The target is the DNA transformation protein TfoX from Pseudomonadota.

Target sequence: MVSEYIEYLKEAFAEFGEIRARKMFGGYGLYHDDVMIGLVAEDTLYLKVDSETVSCFEERGLSQFMYPKGQKMVGMSYYQAPEEALEDPSEMCHWATLAYGAALRSRQ

Starting nanobody, numbered sequentially along the chain: EVQLVESGGGLVQPGRSLTLSCAASGFTVEDYYMGWYRQAPGKQRELVAAILGSMIEYADSVKGRFTISRDNAKNSIYLQMNSLRPEDTALYYCAAIDLERGRAYWGQGTQVTVSS

Computed backbone of the complex, before any changes:
Amino acid sequence: MVSEYIEYLKEAFAEFGEIRARKMFGGYGLYHDDVMIGLVAEDTLYLKVDSETVSCFEERGLSQFMYPKGQKMVGMSYYQAPEEALEDPSEMCHWATLAYGAALRSRQ
Amino acid sequence: EVQLVESGGGLVQPGRSLTLSCAASGFTVEDYYMGWYRQAPGKQRELVAAILGSMIEYADSVKGRFTISRDNAKNSIYLQMNSLRPEDTALYYCAAIDLERGRAYWGQGTQVTVSS
Repeated sequence: MVSEYIEYLKEAFAEFGEIRARKMFGGYGLYHDDVMIGLVAEDTLYLKVDSETVSCFEERGLSQFMYPKGQKMVGMSYYQAPEEALEDPSEMCHWATLAYGAALRSRQ
Repeated sequence: EVQLVESGGGLVQPGRSLTLSCAASGFTVEDYYMGWYRQAPGKQRELVAAILGSMIEYADSVKGRFTISRDNAKNSIYLQMNSLRPEDTALYYCAAIDLERGRAYWGQGTQVTVSS
């Protein structure tokens, strides 16, 4: 059964475009045009960032996705989506566009 | 060039064991999300086991019977499959996900058939 949160996210992304979810470790990878733009862990959406966009997330105090590796916690270039993006499809369109751009640049 | 080569599949009787191997090249397995997926005829591909950093996860249907492991020196992951059942019959795929670049790589698969 697909997560209720994933169904909600598809509606939140409606103004940005179609997203597809692929089951992953503990959650889902989110894709647009076969490009991974985000991930979901514990019903929390994280969006792809890079050096051009990460300040937008950090200025809002949004959390970086972290995972344990040995004795260390390792951060990935994914940051929690702001609440306004989850509540307003036009806001999500803006944030998802940033994530998509970051994802495309990272594939270089 | 990223490559994943699975091996170790075969035809075995129920209750027997198999070890699947996935040799990787073009990247370091310790740095990637690595997983085993399987697809039975007429079904969707499903996650069997995964490893990322220190985290390991199994599908409920294989917990206690299957074990994923990683050998960084051989740049490989393995799936030890014990107490095999007919419902474990599937094409087993090794997957690697570069979460930084958002790319997934798949092997060609190795067939496991559990039958009398």

Every structure and outcome here reflects a prediction model's view of the interface, not a lab measurement.

Problem: What is the expected binding outcome of E30R, in the binder's CDR1, relative to the starting design?

Solution: Binding is likely impaired. Binder Glu30 rests against target Lys69, whereas arginine hardly reaches it. Putting a positive charge near that lysine is a plausible cause. The starting sequence remains the working design.

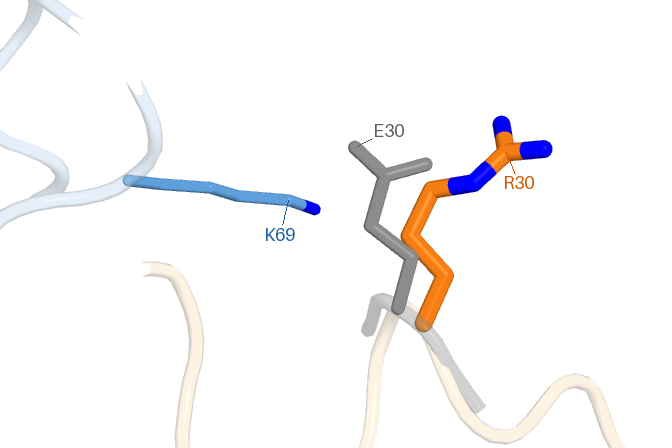
E30R beside target Lys69, with the old side chain in gray, the new one in orange and the target in blue. The close-ups each come from a single predicted structure, whose polar contacts are dashed; some don't hold up in repeat predictions, and the text doesn't count them.

Problem: How is binding affected by I56L, in CDR2?

Solution: Hardly at all, the prediction says. Isoleucine and leucine both only graze target Phe25, so rearranging this hydrophobic side chain seems to matter little. The working design keeps Ile56.

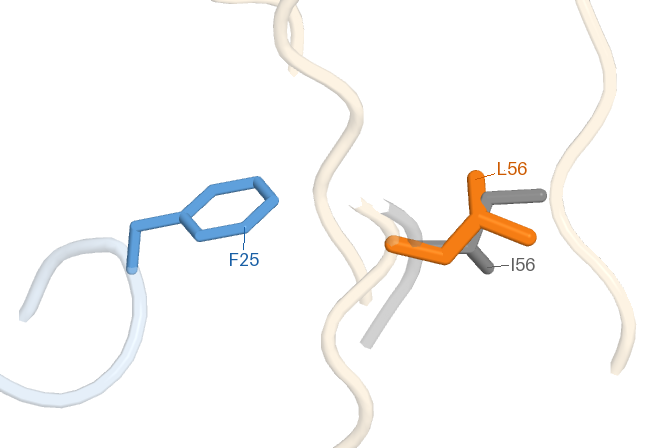
I56L with target Phe25.

Problem: Do E57L in CDR2 and R101E in CDR3 together make the binder less effective?

Solution: Yes, it is predicted to be less effective, and both are dropped. Binder Glu57 lies against target Phe25 and hydrogen-bonds to the Gly26 backbone, while binder Arg101 brushes target Ser106 and Arg107. The variant cannot be placed reliably on the target, so no contacts show which substitution is responsible.

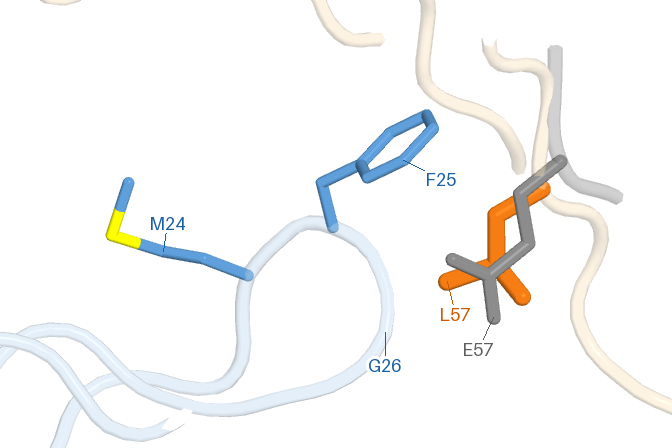
E57L with target Met24, Phe25 and Gly26.

Problem: What should we expect from D31F, in CDR1?

Solution: Diminished binding is predicted, so Asp31 stays in the binder. It forms a salt bridge with target Lys69. Phenylalanine still touches that lysine but cannot pair with its charge, and a bulky nonpolar ring may suit this spot poorly.

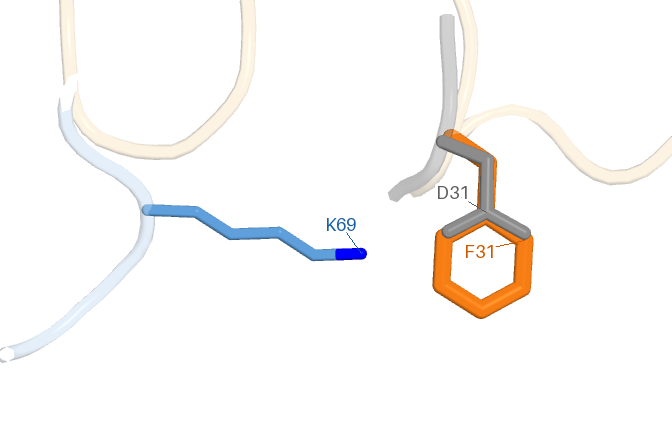
D31F next to target Lys69.

Problem: Does the CDR3 pair R101G and G102P make the nanobody bind better?

Solution: No, predicted binding stays about the same. Binder position 101 makes only glancing contacts before and after. At 102, glycine's backbone hydrogen bond to target Arg107 gives way to a proline that sits against target Ala103 and Arg107 and bonds backbone to backbone with Met36. The exchange brings no net benefit, and the pair is not kept.

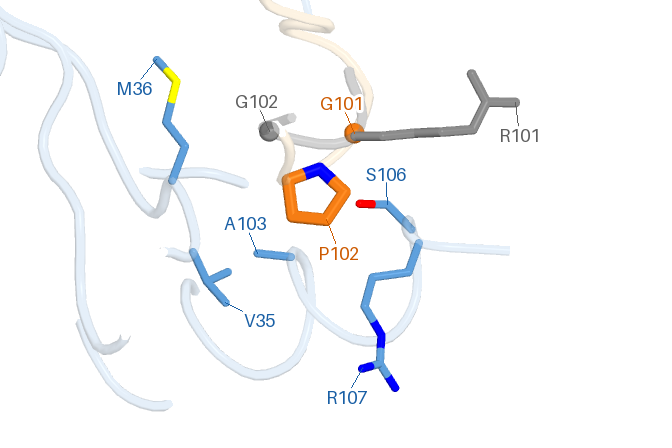
R101G and G102P among target Val35, Met36, Ala103, Ser106 and Arg107.

Problem: Is a variant with I56S in CDR2 and L99F in CDR3 expected to keep, gain or lose binding?

Solution: It is expected to keep it. Serine at 56 is as peripheral as isoleucine. Binder Phe99 preserves leucine's contacts with target Met24, Met36 and Met76 and its backbone hydrogen bond to Tyr78, and now leans on that tyrosine too. Methionines are flexible, which may explain how the ring fits. Neither substitution is adopted.

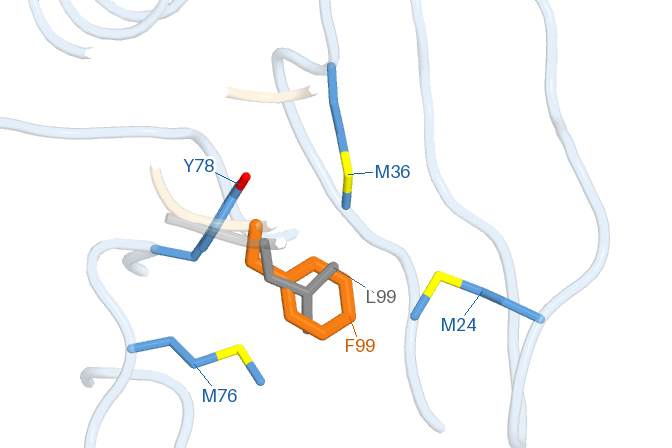
L99F among target Met24, Met36, Met76 and Tyr78.

Problem: How does Y33L, in CDR1, compare with the working design?

Solution: Modelled binding is comparable. Binder Tyr33 covers target Met24 and Phe25 and hydrogen-bonds to the Phe25 backbone. Leucine retains only the packing against Phe25, which suggests that the hydrogen bond is dispensable. The tyrosine stays.

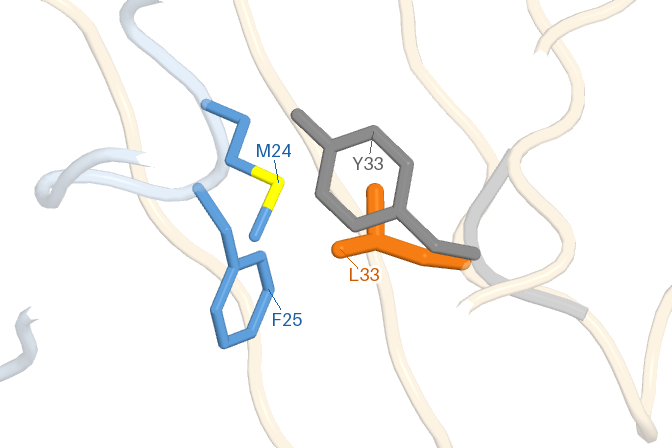
Y33L with target Met24 and Phe25.

Problem: How is binding affected by G102P alone, in CDR3?

Solution: Positively, according to the prediction. Proline keeps glycine's backbone hydrogen bond to target Arg107 and adds nonpolar contact with target Met36 and Ala103. Its ring may also steady the loop by restricting the backbone. Next door, binder Arg101 gains a bond between its backbone and that of target Arg107. That bond is absent when R101G accompanies the proline, and glycine at 101 appears to cancel the benefit. G102P joins the working design.

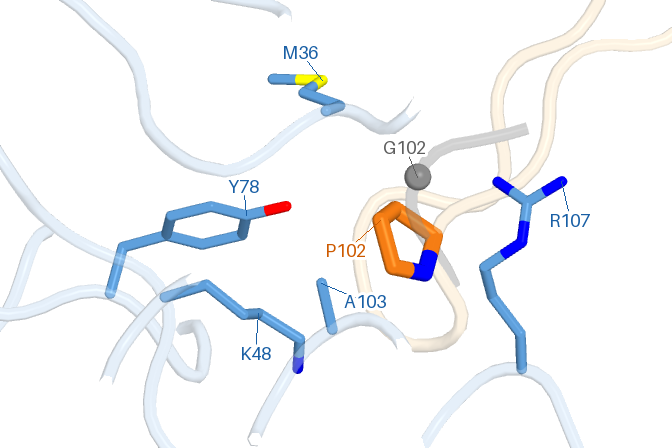
G102P among target Met36, Lys48, Tyr78, Ala103 and Arg107.

Problem: Do L52V in CDR2 and E100K in CDR3 render the binder less effective?

Solution: Yes, weaker binding is predicted, and the pair is set aside. Binder Glu100 forms a salt bridge with target Lys48 and hydrogen-bonds to both the side chain and backbone of Ser77. Lysine keeps only a backbone bond to Lys48 and brings a like charge near it. Binder Val52 retains leucine's contact with target Tyr67 and adds Phe25, while several links to target Pro68 and Lys69 disappear. Charge reversal is the natural suspect, though this trial cannot separate the two substitutions.

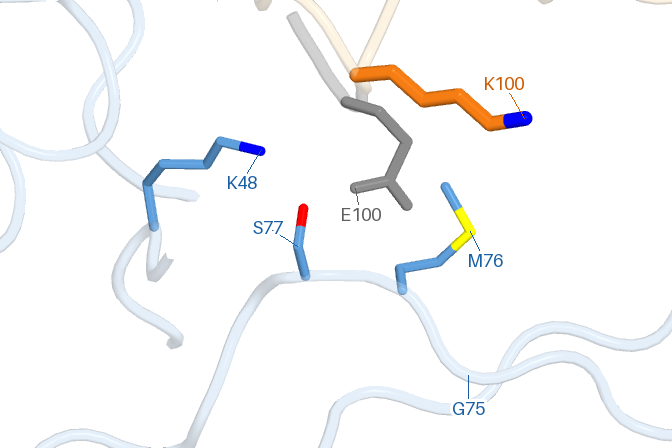
E100K with target Lys48, Gly75, Met76 and Ser77.

Problem: What is the expected outcome of L52V by itself?

Solution: Binding is probably unchanged, and the binder keeps Leu52. The shorter valine trades target Tyr67 for Phe25. The binder again loses its Glu30 and Asp31 contacts with target Lys69 and its Ser54 backbone bond to target Pro68, this time at no net cost. That points to E100K as the trouble in the previous trial, and suggests that the Lys69 salt bridge is not essential.

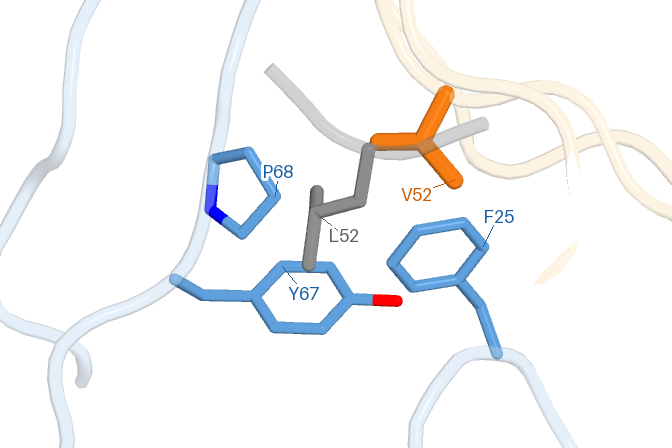
L52V with target Phe25, Tyr67 and Pro68.

Problem: Does combining D31F in CDR1 with L52Y in CDR2 improve binding?

Solution: No, it is predicted to bind worse, and neither is kept. Binder Tyr52 meets target Tyr67 as leucine does, and binder Phe31 again replaces the salt bridge to target Lys69 with simple packing. Binder Ser54 also loses its hold on target Pro68. The result fits the earlier cost of D31F, although the tyrosine may contribute.

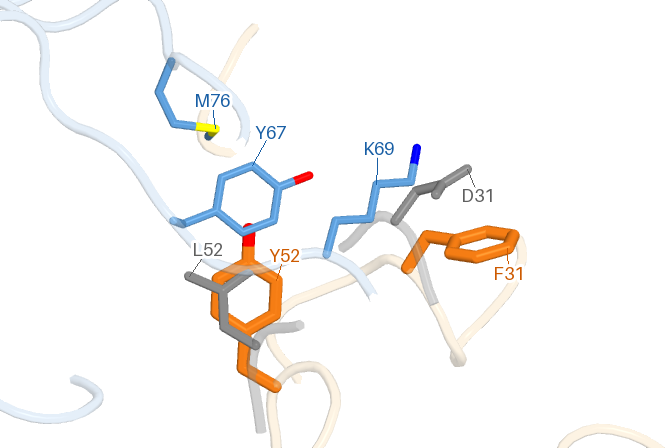
D31F and L52Y with target Tyr67, Lys69 and Met76.

Problem: Should E57F, in CDR2, keep, gain or lose binding?

Solution: It is expected to gain binding. Phenylalanine gives up glutamate's hydrogen bond to the target Gly26 backbone and lies against both Phe25 and Gly26. Elsewhere, binder Leu47, Leu99 and Trp106 pick up contacts with target Phe25, Met24 and Arg22, respectively. An aromatic ring plausibly suits this nonpolar patch better than a charge does. The earlier loss with E57L and R101E could therefore reflect either R101E or a poorer fit of leucine. E57F is carried forward.

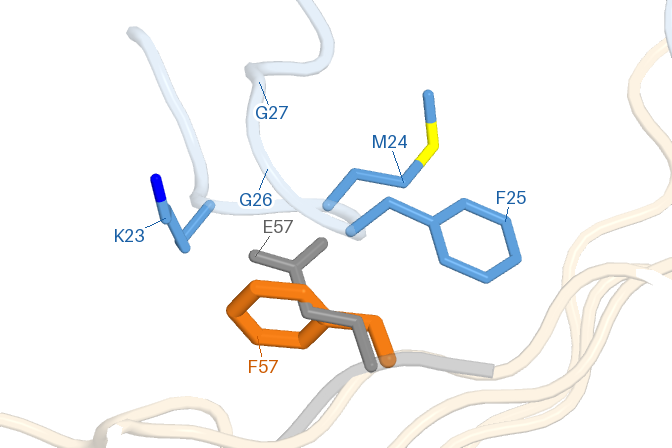
E57F along the target stretch from Lys23 to Gly27.

Problem: Where does L99I, in CDR3, stand relative to the working design?

Solution: Predicted binding is impaired, so the leucine stays. Isoleucine still reaches target Met24 and Met76 and keeps the backbone bond to Tyr78, but it packs against Tyr78 in place of Met36. Binder Pro102 also stops packing against target Arg107. Leucine and the tolerated phenylalanine both reach Met36, so branching close to the backbone may be a poor shape here.

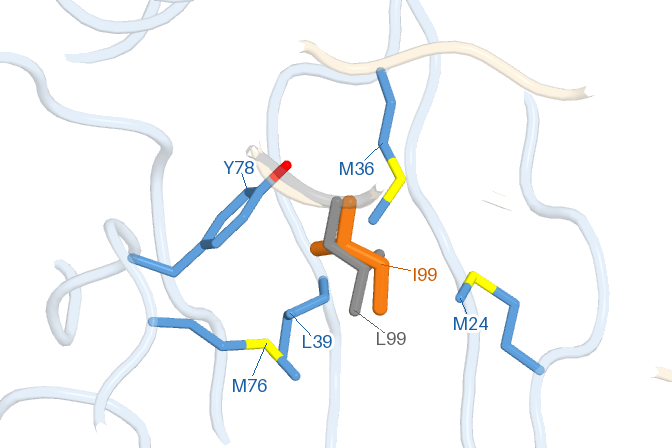
L99I among target Met24, Met36, Leu39, Met76 and Tyr78.

Problem: How do Y33W in CDR1 and A50M in CDR2 affect binding?

Solution: Very negatively, in the prediction. Both larger side chains touch more of the target: binder Trp33 adds target Phe65 and Tyr67, and binder Met50 adds target Met24. Yet binder Leu47 comes off target Phe25, and binder Ser54 loses both its packing and its backbone bond with target Pro68. The combined bulk may push neighboring parts of the interface apart, though neither substitution can be singled out. Both are discarded.

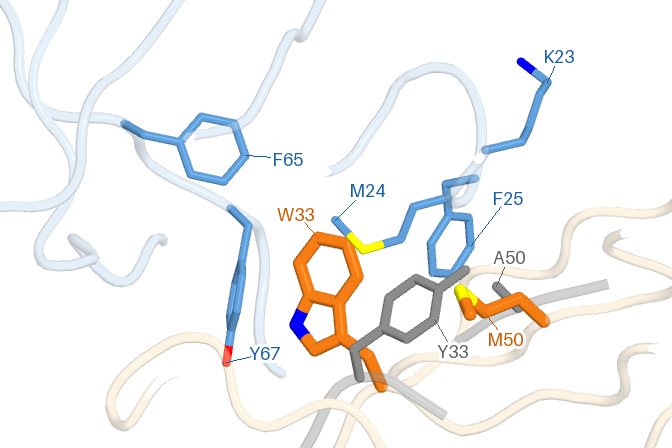
Y33W and A50M with target Met24, Phe25, Phe65 and Tyr67.

Problem: Does P102Q, in CDR3, make the binder less effective?

Solution: Yes, it is predicted to be far less effective. Glutamine keeps proline's contacts, reaches target Lys48 and even hydrogen-bonds to target Tyr78. The losses lie elsewhere: binder Arg101 and Arg103 lose their backbone bond and packing, respectively, with target Arg107, and binder Trp106 leaves target Arg22. This supports the idea that proline helps by shaping the loop for its neighbors. The proline stays.

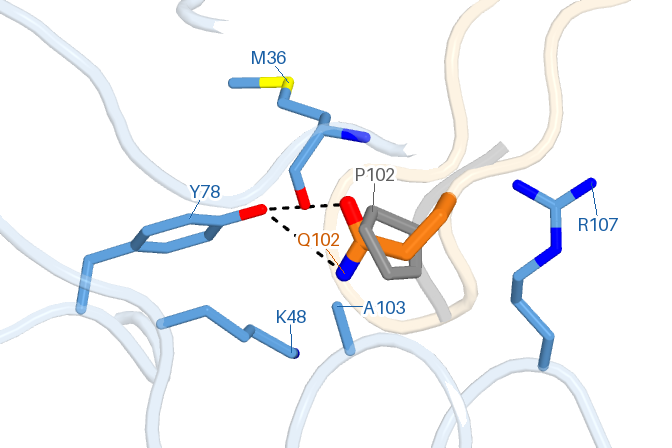
P102Q among target Met36, Lys48, Tyr78, Ala103 and Arg107.

Problem: What is the expected outcome of Y33F in CDR1 together with P102Y in CDR3?

Solution: Greatly diminished binding is expected, and neither is retained. In the working design, Tyr33 sits on target Met24 and Phe25, and Pro102 on target Met36, Ala103 and Arg107. The variant has no dependable modelled arrangement to compare with these. Given P102Q, losing the proline is the likelier cause, but that is an inference.

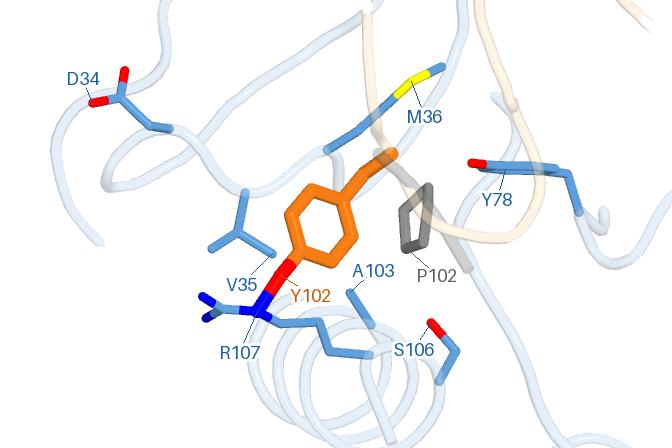
P102Y with nearby target residues, including Met36, Tyr78, Ala103 and Arg107.

Problem: Does E100Y, in CDR3, make the nanobody bind better?

Solution: No, predicted binding goes down. Tyrosine keeps the backbone bond to target Lys48 and rests on Ser77, but forfeits the salt bridge and both hydrogen bonds to that serine. Together with the E100K result, this suggests that the site favors a carboxylate, which can pair with a charge and accept hydrogen bonds at once. Glu100 remains in the working design.

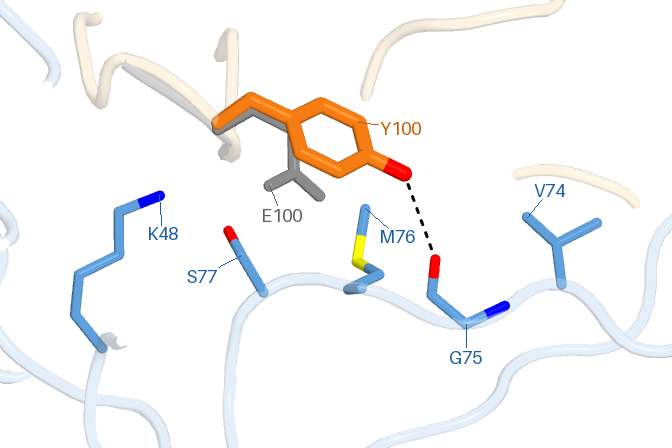
E100Y with target Lys48 and the stretch from Val74 to Ser77.

Problem: With Y32L in CDR1 and A104D in CDR3, is the binder expected to keep, gain or lose binding?

Solution: A gain is predicted. Binder position 32 has no consistent contact with the target as either tyrosine or leucine. Binder Ala104 has none either, but aspartate forms a salt bridge with target Arg22 and both touches and hydrogen-bonds to target Tyr31. Framework Tyr37 of the binder also settles against that arginine. These new contacts make A104D the more plausible source of the gain, although it is not tested alone. Both substitutions enter the working design.

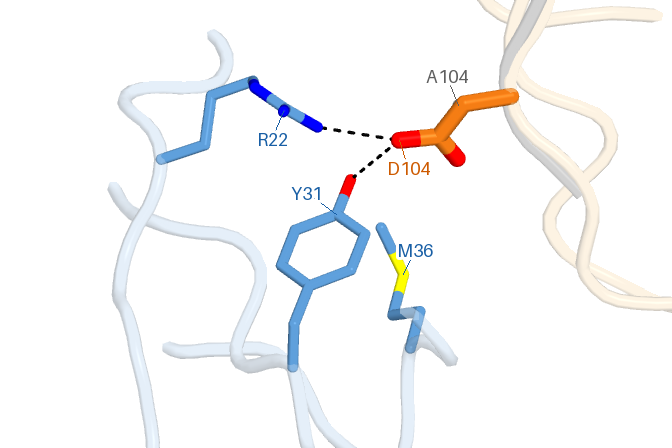
A104D with target Arg22, Tyr31 and Met36.

Problem: How is R101W, in CDR3, expected to fare against the working design?

Solution: Binding is predicted to be severely impaired. Binder Arg101 bonds backbone to backbone with target Arg107, whereas tryptophan loses that bond and leans on target Ser106. A side chain can disturb a backbone interaction by shifting the loop, and the bulky indole may do so here. The arginine stays.

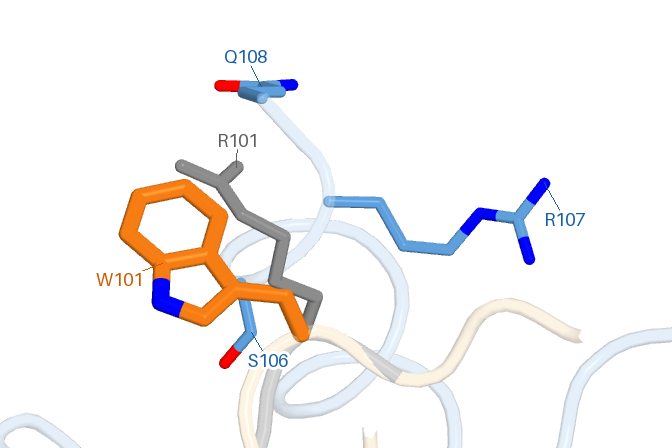
R101W beside target Ser106, Arg107 and Gln108.

The best design overall carries Y32L, E57F, G102P and A104D. It is predicted to bind far better than the start, and its interface is modelled with confidence.

Final sequence: EVQLVESGGGLVQPGRSLTLSCAASGFTVEDLYMGWYRQAPGKQRELVAAILGSMIFYADSVKGRFTISRDNAKNSIYLQMNSLRPEDTALYYCAAIDLERPRDYWGQGTQVTVSS

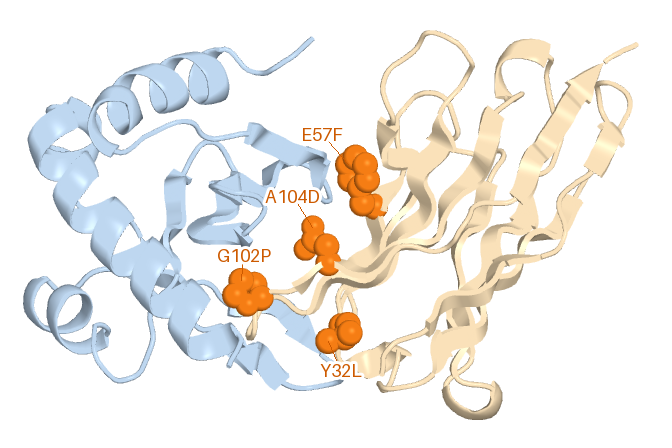
The whole final complex, with the target in pale blue, the binder in pale orange and the side chains that differ from the start as orange spheres.

The predictions favor a binder that surrounds target Met24 and Phe25 with nonpolar side chains of fitting size. Binder Tyr33, Leu47, Ala50, Leu52, Met55, Phe57 and Ile97 provide that cover, with phenylalanine preferred to glutamate at 57. Smaller residues are tolerated at 33 and 52, while enlarging 33 and 50 together is very costly. Nearby, binder position 99 takes leucine or phenylalanine against the target's methionines more readily than isoleucine.

They also favor acidic side chains facing the target's positive charges: binder Glu100 at target Lys48 and Ser77, and probably binder Asp104 at target Arg22 and Tyr31. Near target Lys69, binder Glu30 and Asp31 do better than arginine and phenylalanine, respectively, even though their contacts can lapse without penalty. Charge reversals and aromatic replacements at these acidic positions are best avoided.

Finally, the predictions favor a CDR3 whose backbone lies against target Arg107, with proline at binder position 102 and arginine kept at 101. Glutamine at 102 and tryptophan at 101 both make new contacts yet fare far worse, so avoid trading the loop's backbone fit for extra side-chain contact.